Mutations in a minibinder against a ferritin-like domain-containing protein

The target was a ferritin-like domain-containing protein from a Deltaproteobacteria bacterium.

Target sequence: MLLTREEITLHFGAPRFSIAHERDVVLRALSHLFYGEVGAVKIGQWVTKAPDLEGMLEIVKQTRDETRHAGIFRRLLQRYDAAPDAALISDLDQLHGVISHTWEEMLFESMVVGEGLALVLLYLYHDVIADPPIRRGLRRVIRDEESHVDYGERKIMEYLARQPALRERLLTLQEALIRRYSSVVTDVTPADALEEMIAGFPMAAIQMHLTRLQRMGLL

Starting binder sequence: KRRKRIKKLRKKVKRFFKGLKEIVRKLMERVEKSKSKDPAKKKKILRRLREILEDLERREDRAMERFEKRMRRHMRDDDDDDDDDDDD

Predicted starting complex, target first:
Amino acid sequence: MLLTREEITLHFGAPRFSIAHERDVVLRALSHLFYGEVGAVKIGQWVTKAPDLEGMLEIVKQTRDETRHAGIFRRLLQRYDAAPDAALISDLDQLHGVISHTWEEMLFESMVVGEGLALVLLYLYHDVIADPPIRRGLRRVIRDEESHVDYGERKIMEYLARQPALRERLLTLQEALIRRYSSVVTDVTPADALEEMIAGFPMAAIQMHLTRLQRMGLL
Amino acid sequence: KRRKRIKKLRKKVKRFFKGLKEIVRKLMERVEKSKSKDPAKKKKILRRLREILEDLERREDRAMERFEKRMRRHMRDDDDDDDDDDDD
Repeated sequence: MLLTREEITLHFGAPRFSIAHERDVVLRALSHLFYGEVGAVKIGQWVTKAPDLEGMLEIVKQTRDETRHAGIFRRLLQRYDAAPDAALISDLDQLHGVISHTWEEMLFESMVVGEGLALVLLYLYHDVIADPPIRRGLRRVIRDEESHVDYGERKIMEYLARQPALRERLLTLQEALIRRYSSVVTDVTPADALEEMIAGFPMAAIQMHLTRLQRMGLL
Repeated sequence: KRRKRIKKLRKKVKRFFKGLKEIVRKLMERVEKSKSKDPAKKKKILRRLREILEDLERREDRAMERFEKRMRRHMRDDDDDDDDDDDD
């Protein structure tokens, strides 16, 4: 069952950023989200490695969802007379690789850790950006991303009940994932408006990730 | 054999909490060193980070208590097979 933001009282305050007043910062957030969704389509590479039809159809569903989300963010950028910022492509490639070798590891890496962190960022942007079209698009994306994390949580817990060695393997994978993401989390510095927009992300990401892993029985 | 696996799991969970605590401490250092136009906001962020660090300590303590309880159950079984291999 999905860990909800209400269970951990996860809120980022009132809206305080808008296209009208912080145009460049909001557009950069939309570009970041666009390229994140494009990169997430790579999960489709795992469709033939699913252990059963249920898993295969879930990969198909998630690939479709990520493609639709990229479209949502592209149309929002177009609405405000902008295009995705191509400079961000190289930044996303550095976070893109999949470490996992098995289906269970991939579900954990992608749907629990990766999607879980993305969900926190989506909650942040939804709370702090005031523009109604952007908030509506974010709510749509959030709904789908919550279902992806829910699937990951449920399946990993099922696999943990049946595979005695899986917990140790996932904790080992988690050590590698912490190293990958730690520089991203610690390189966010409090400085100007962009960094203020995302300043709450590292604290929230740590809290939600920790609570999720504890509920799943990994900690 | 079962005790050996429990000890290995405990070590990995302890390293997980150590890693997260190090991240929080680094964030605290960066906030402390930053030049802020709003000292009250800086103090609020530092207070929140200290609360997170305290929560990490509490959760780690509870996790270690669970491992201690599990090891006591298997001590009564007295089923040690091999020495545990050392981890990094």

All structures and outcomes described here were computed, and none was measured.

Of the starting template and the F16L+R59E candidate, the better predicted binder was the template. Binder Phe16, in the first helix, had lain against target Gln174, Ile178, His209, Leu210, Leu213 and Leu219, whereas the smaller leucine reached only Gln174 and Ile178. In the second helix, Glu59 gave up the arginine's hydrogen bonds to target Thr211 and Gln214 and its contact with Leu210. Either loss could have been responsible.

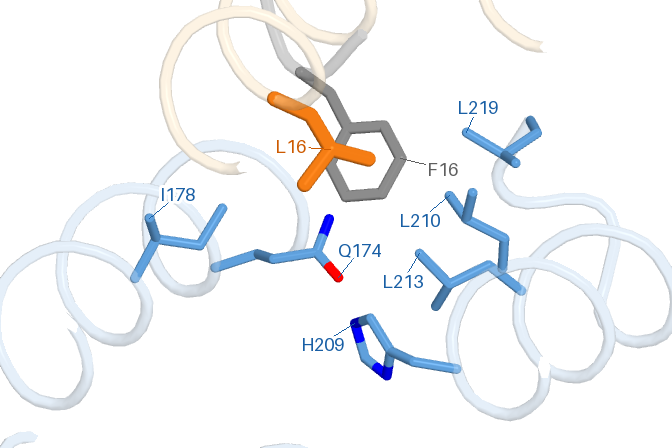
F16L beside target Ile178, Leu210, Leu213 and Leu219, with the old side chain gray, the new one orange and target residues blue. Throughout, dashed lines are the polar contacts of just the one model drawn; the text counts only contacts that most of the models share.

With F16Y+S34E, predicted affinity fell sharply. No reliable bound arrangement emerged, so there were no new contacts to compare. Binder Ser34, in a loop, had no lasting target contact, while tyrosine added a hydroxyl to a ring in largely nonpolar surroundings. That made position 16 a plausible but unproven cause.

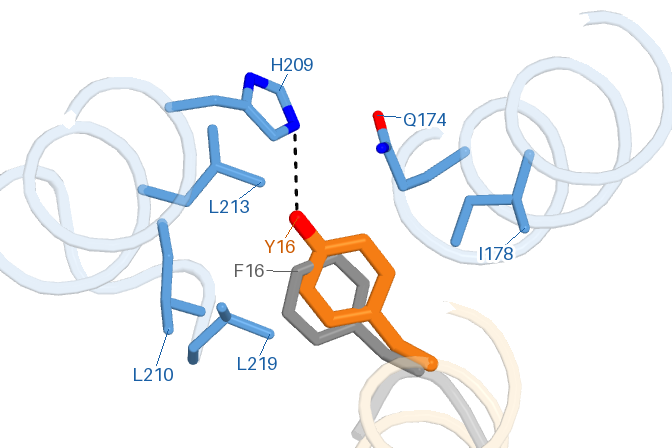
The F16Y site with target Gln174, Ile178, His209, Leu210 and Leu213.

For the I52F candidate, binding was expected to be much stronger than the template's. Binder Ile52, in the second helix, had touched target Met203 and Gln207. Phenylalanine kept both and reached Ile206, which binder Leu20 and Ile23 now also contacted. The larger ring probably completed a hydrophobic cluster, outweighing a lost salt bridge between binder Lys41 and target Glu196. This candidate became the template.

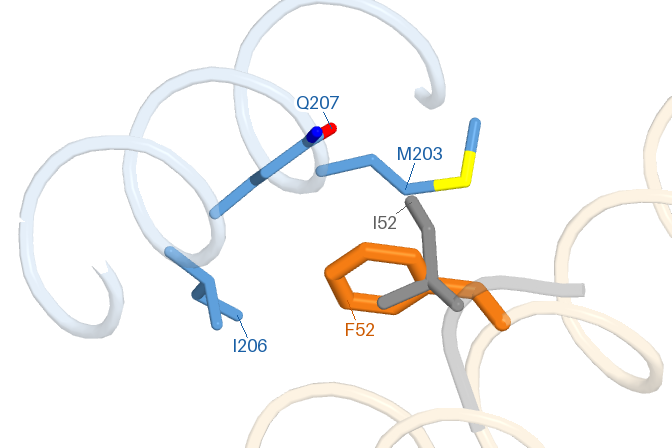
I52F beside target Met203, Ile206 and Gln207.

As a result of L9K, predicted affinity was reduced. Binder Leu9 had rested against target Arg167 and Glu168, but lysine retained only Glu168. A positive charge may have suited the neighborhood of Arg167 poorly, and a new salt bridge from binder Lys12 to Glu168 did not compensate.

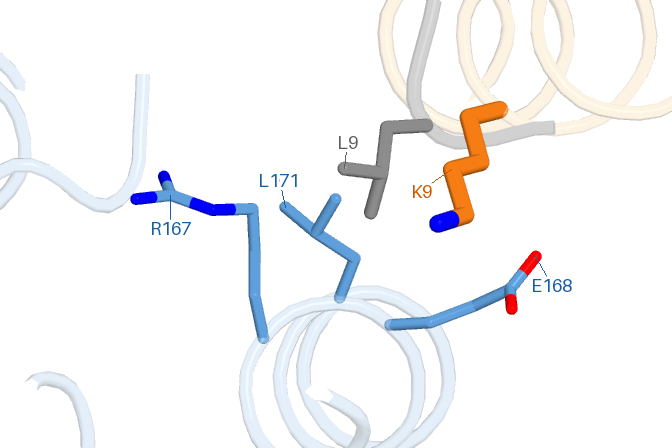
L9K beside target Arg167, Glu168 and Leu171.

The L20F candidate had a predicted affinity similar to the template's. Binder Leu20 had contacted target Ile206, and phenylalanine extended this to Ile178, His209 and Leu210. However, binder Leu9, Lys12 and Val13 lost their respective contacts with target Arg167, Leu171 and Leu219, which may have offset the gain. Leucine was retained.

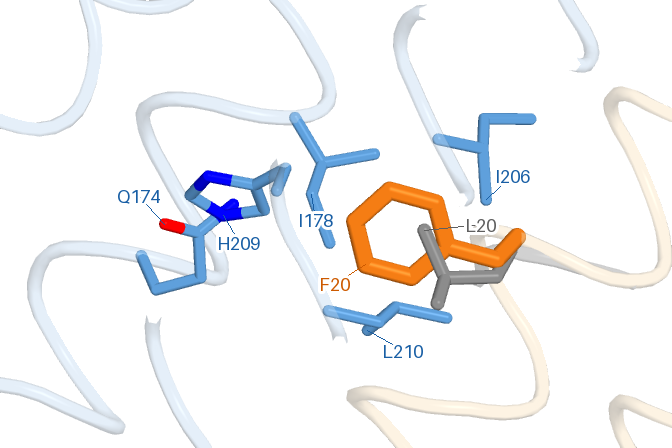
L20F beside target Ile178, Ile206, His209 and Leu210.

Introduced into the template, L20A+K37A+R48L+R66I was a large predicted setback. Binder Ala20 and Leu48 only grazed target Ile206 and Met203, against which their longer predecessors had packed. Ile66 lost the arginine's faint contact with target Gln214 and Leu219, and loop position 37 had no stable contact in either form. Thinner packing around Ile206 and Met203 was a likely contributor.

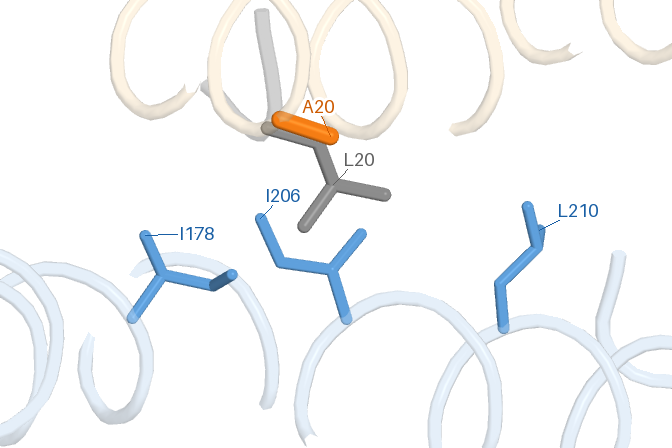
L20A beside target Ile178, Ile206 and Leu210.

Between the template and R15M+L20W+L27Y+K35Y, the predictions favored the template by a wide margin. Binder Met15 could not maintain the arginine's salt bridge to target Glu175, and Tyr27 kept target Pro202 but lost Thr186. Trp20 reached target Ile178 and His209 as well as Ile206, yet binder Ile23 lost Ile206, possibly through crowding. Binder Tyr35 merely brushed target Glu195 and Glu196. No single cause could be identified.

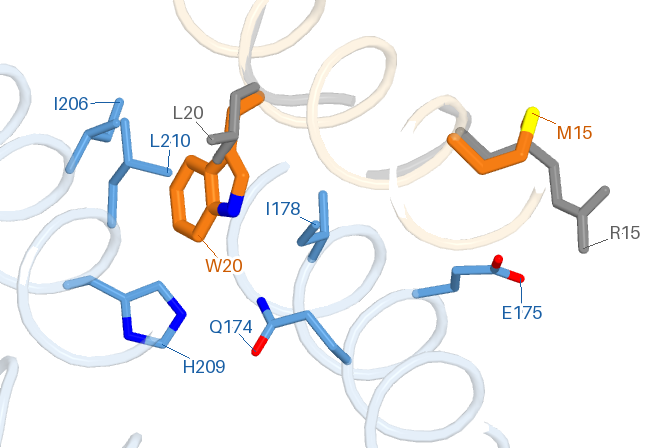
L20W and R15M beside target Glu175, Ile178, Ile206 and His209.

With F17M+L56E, modelled affinity dropped steeply. The direct contacts explained little: binder position 17 still touched target Leu210, and position 56 remained at the fringe of Ile206 and Leu210. A carboxylate beside these nonpolar residues may have been costly, as may the loss of the ring. Nearby, binder Ile23 lost target Ile206, and Phe52 lost target Gln207.

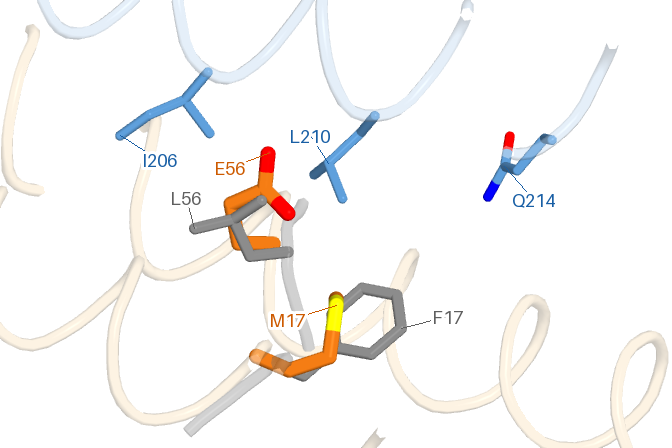
F17M and L56E beside target Ile206, Leu210 and Gln214.

For V24L+K41R+I45L+L49R, binding was expected to be weaker than the template's. Binder Ile45 had packed against target Glu195 and Glu196, but leucine made no persistent contact. Arg49 kept target Met203 and lost Ala199, while binder Leu24 and Arg41 met the target only marginally. The early part of the second helix seemed to fit less closely.

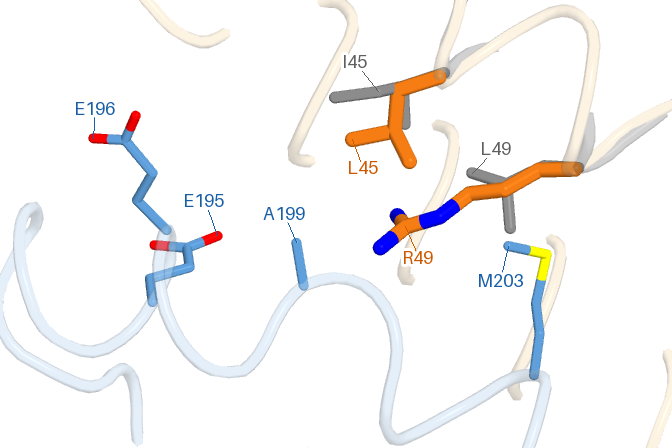
L49R and I45L beside target Glu195, Glu196, Ala199 and Met203.

As a result of G19M+F67L, predicted affinity was gained. Binder Gly19 had offered no side chain, whereas methionine lay across target Glu175, Ile178 and Arg179. Methionine also favors a helix more than glycine does. Binder Leu67 added only a glancing contact with target Arg167, so Met19 was the likelier contributor, although it was not tested alone. Both mutations entered the template.

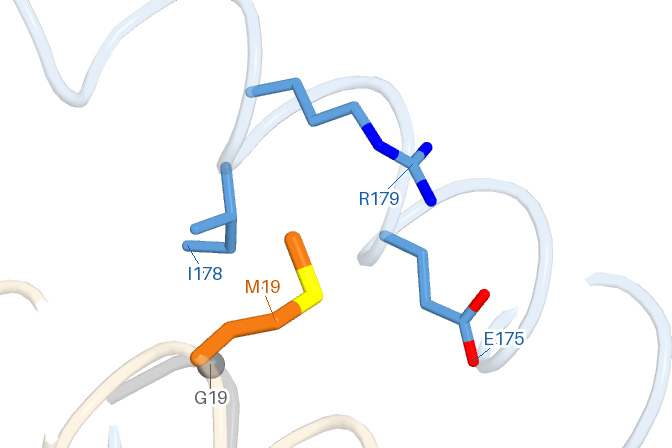
G19M beside target Glu175, Ile178 and Arg179.

The K44R+L49Y+D55Y+R66Y candidate had a higher predicted affinity than the template. Binder positions 44 and 55 had lacked stable contacts, but Arg44 now formed a salt bridge with target Glu196, and Tyr55 packed against Gln207. Tyr49 kept target Met203 and hydrogen-bonded to the Ala199 backbone. Tyr66 lay against target Gly217 and Leu219, bonding to the backbone of Gly217 where arginine had bonded to that of Leu219. Tyrosine's combination of a flat ring and a hydroxyl plausibly suited these sites. The mutations were carried forward together, their individual contributions unresolved.

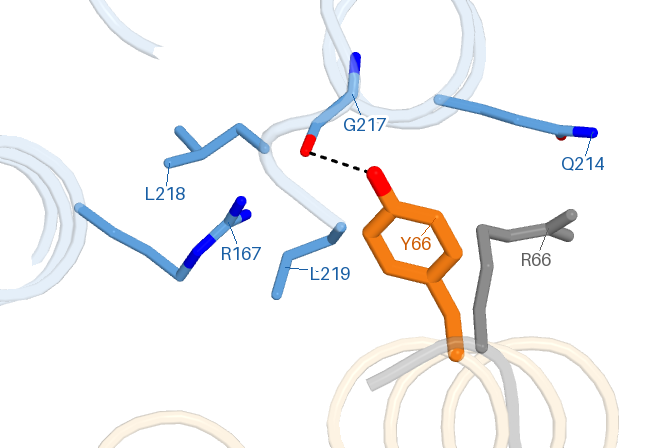
R66Y beside target Gly217, Leu218 and Leu219.

Introduced into this template, F16Y+L20T was a predicted setback. Binder Tyr16 preserved the phenylalanine's contacts with target Gln174, Ile178, Leu210, Leu213 and Leu219, while Thr20 kept Ile206 but lost Leu210. Both mutations brought hydroxyls into a hydrophobic region, where shedding water was probably costly. This agreed with the earlier Tyr16 candidate, though neither isolated that mutation.

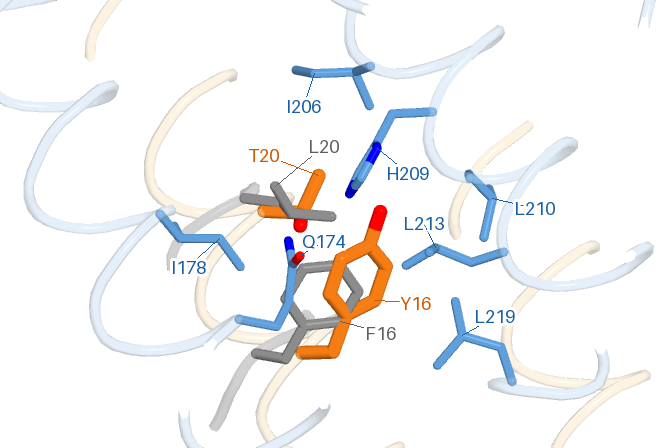
F16Y and L20T beside target Ile178, Ile206, Leu210 and Leu213.

Of the template and S34T+R70Y, neither was clearly the better predicted binder. Binder Ser34 had only skimmed target Ala191, whereas threonine bonded to its backbone and also touched Asp192 and Leu194. Tyr70 removed a positive charge near target Arg167 but made little contact. These apparent gains at the edges brought no evident benefit and were not kept.

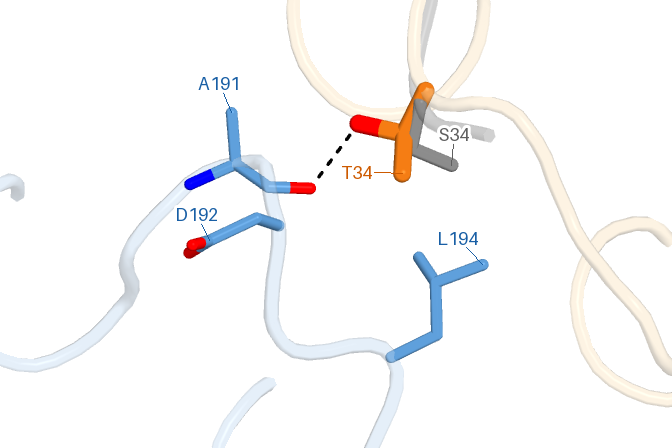
S34T beside target Ala191, Asp192 and Leu194.

With V24M, predicted affinity stayed about the same. Binder Val24 had scarcely reached target Ile206, while methionine packed against both Met203 and Ile206. Binder Phe52 already covered these residues, perhaps leaving little to gain, and valine was retained.

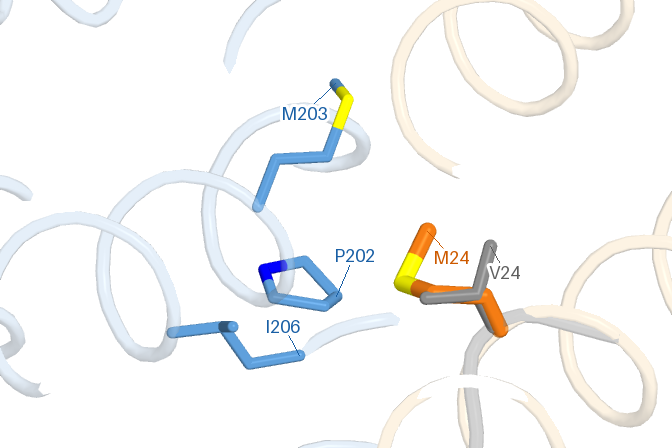
V24M beside target Pro202, Met203 and Ile206.

For R30K+Y55F, binding was expected to be on par with the template's. Binder Lys30 preserved the arginine's hydrogen bond to the target Thr186 backbone, though not its packing. Phe55 only brushed target Gln207, where tyrosine had packed, and Leu210, while binder Arg59 lost its bond to target Gln214. These losses appeared tolerable, but the template was unchanged.

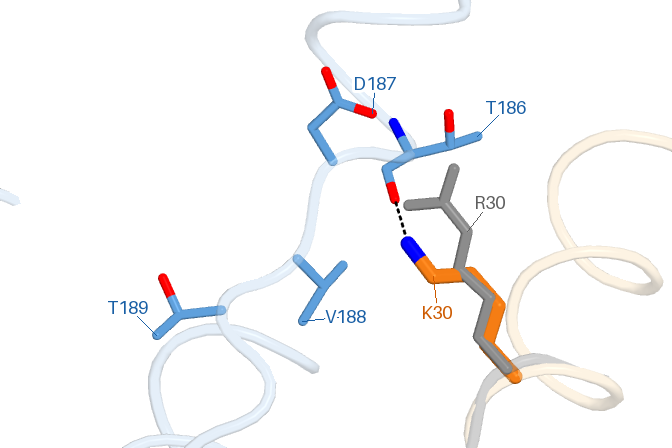
R30K beside target Thr186, Asp187, Val188 and Thr189.

As a result of V24I+Y49F+F52L+R70K, much predicted affinity was lost. Binder Phe49, lacking the hydroxyl, lost both the bond to target Ala199 and the contact with Met203. Leu52 kept target Met203 and Ile206 but not Gln207, and binder Leu20 came away from Ile206 and Leu210. Ile24 packed more closely on target Ile206, while Lys70 still placed a like charge near Arg167. Positions 49 and 52 were the likeliest causes, consistent with the earlier benefit of I52F alone.

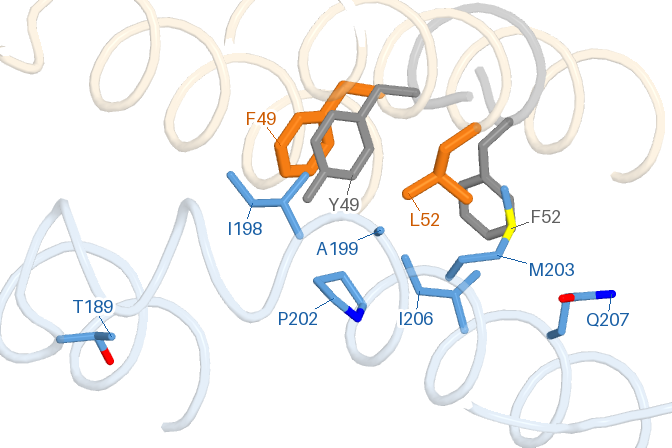
F52L and Y49F beside target Ala199, Met203, Ile206 and Gln207.

The best design overall carried G19M+K44R+L49Y+I52F+D55Y+R66Y+F67L. It was predicted to bind far better than the starting binder, with a confidently modelled interface.

Final binder sequence: KRRKRIKKLRKKVKRFFKMLKEIVRKLMERVEKSKSKDPAKKKRILRRYREFLEYLERREDRAMEYLEKRMRRHMRDDDDDDDDDDDD

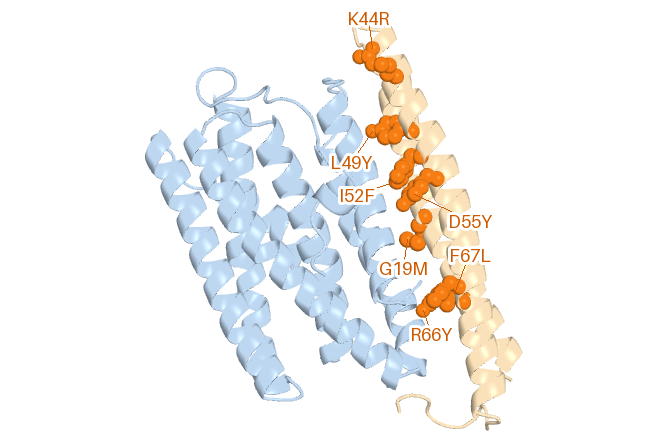
The final complex, with the target pale blue, the binder pale orange and side chains differing from the start shown as orange spheres.

Overall, the predictions favored nonpolar coverage of the target surface formed by Ile178, Met203, Ile206, Leu210, Leu213 and Leu219. The clearest preference was for phenylalanine at binder position 52. The best design also held phenylalanine at 16 and 17, methionine at 19 and leucine at 9 and 20, with phenylalanine tolerated at 20. Around this core, favored candidates had Tyr49 and Tyr66 bonding to the target backbone, Arg15 and Arg44 pairing with target Glu175 and Glu196, and Arg59 reaching target Gln214. Support for most of these came from combined mutations. Binder positions 24, 30, 34, 55 and 70 accepted some substitutions without clear gain.

The predictions disfavored lysine at binder position 9. They also disfavored combinations containing leucine or tyrosine at 16, alanine, threonine or tryptophan at 20, arginine or phenylalanine at 49, leucine at 52, or glutamate at 56 or 59. The target appeared to prefer well-fitted hydrophobic side chains at the center, with charges and hydroxyls placed where they had polar partners.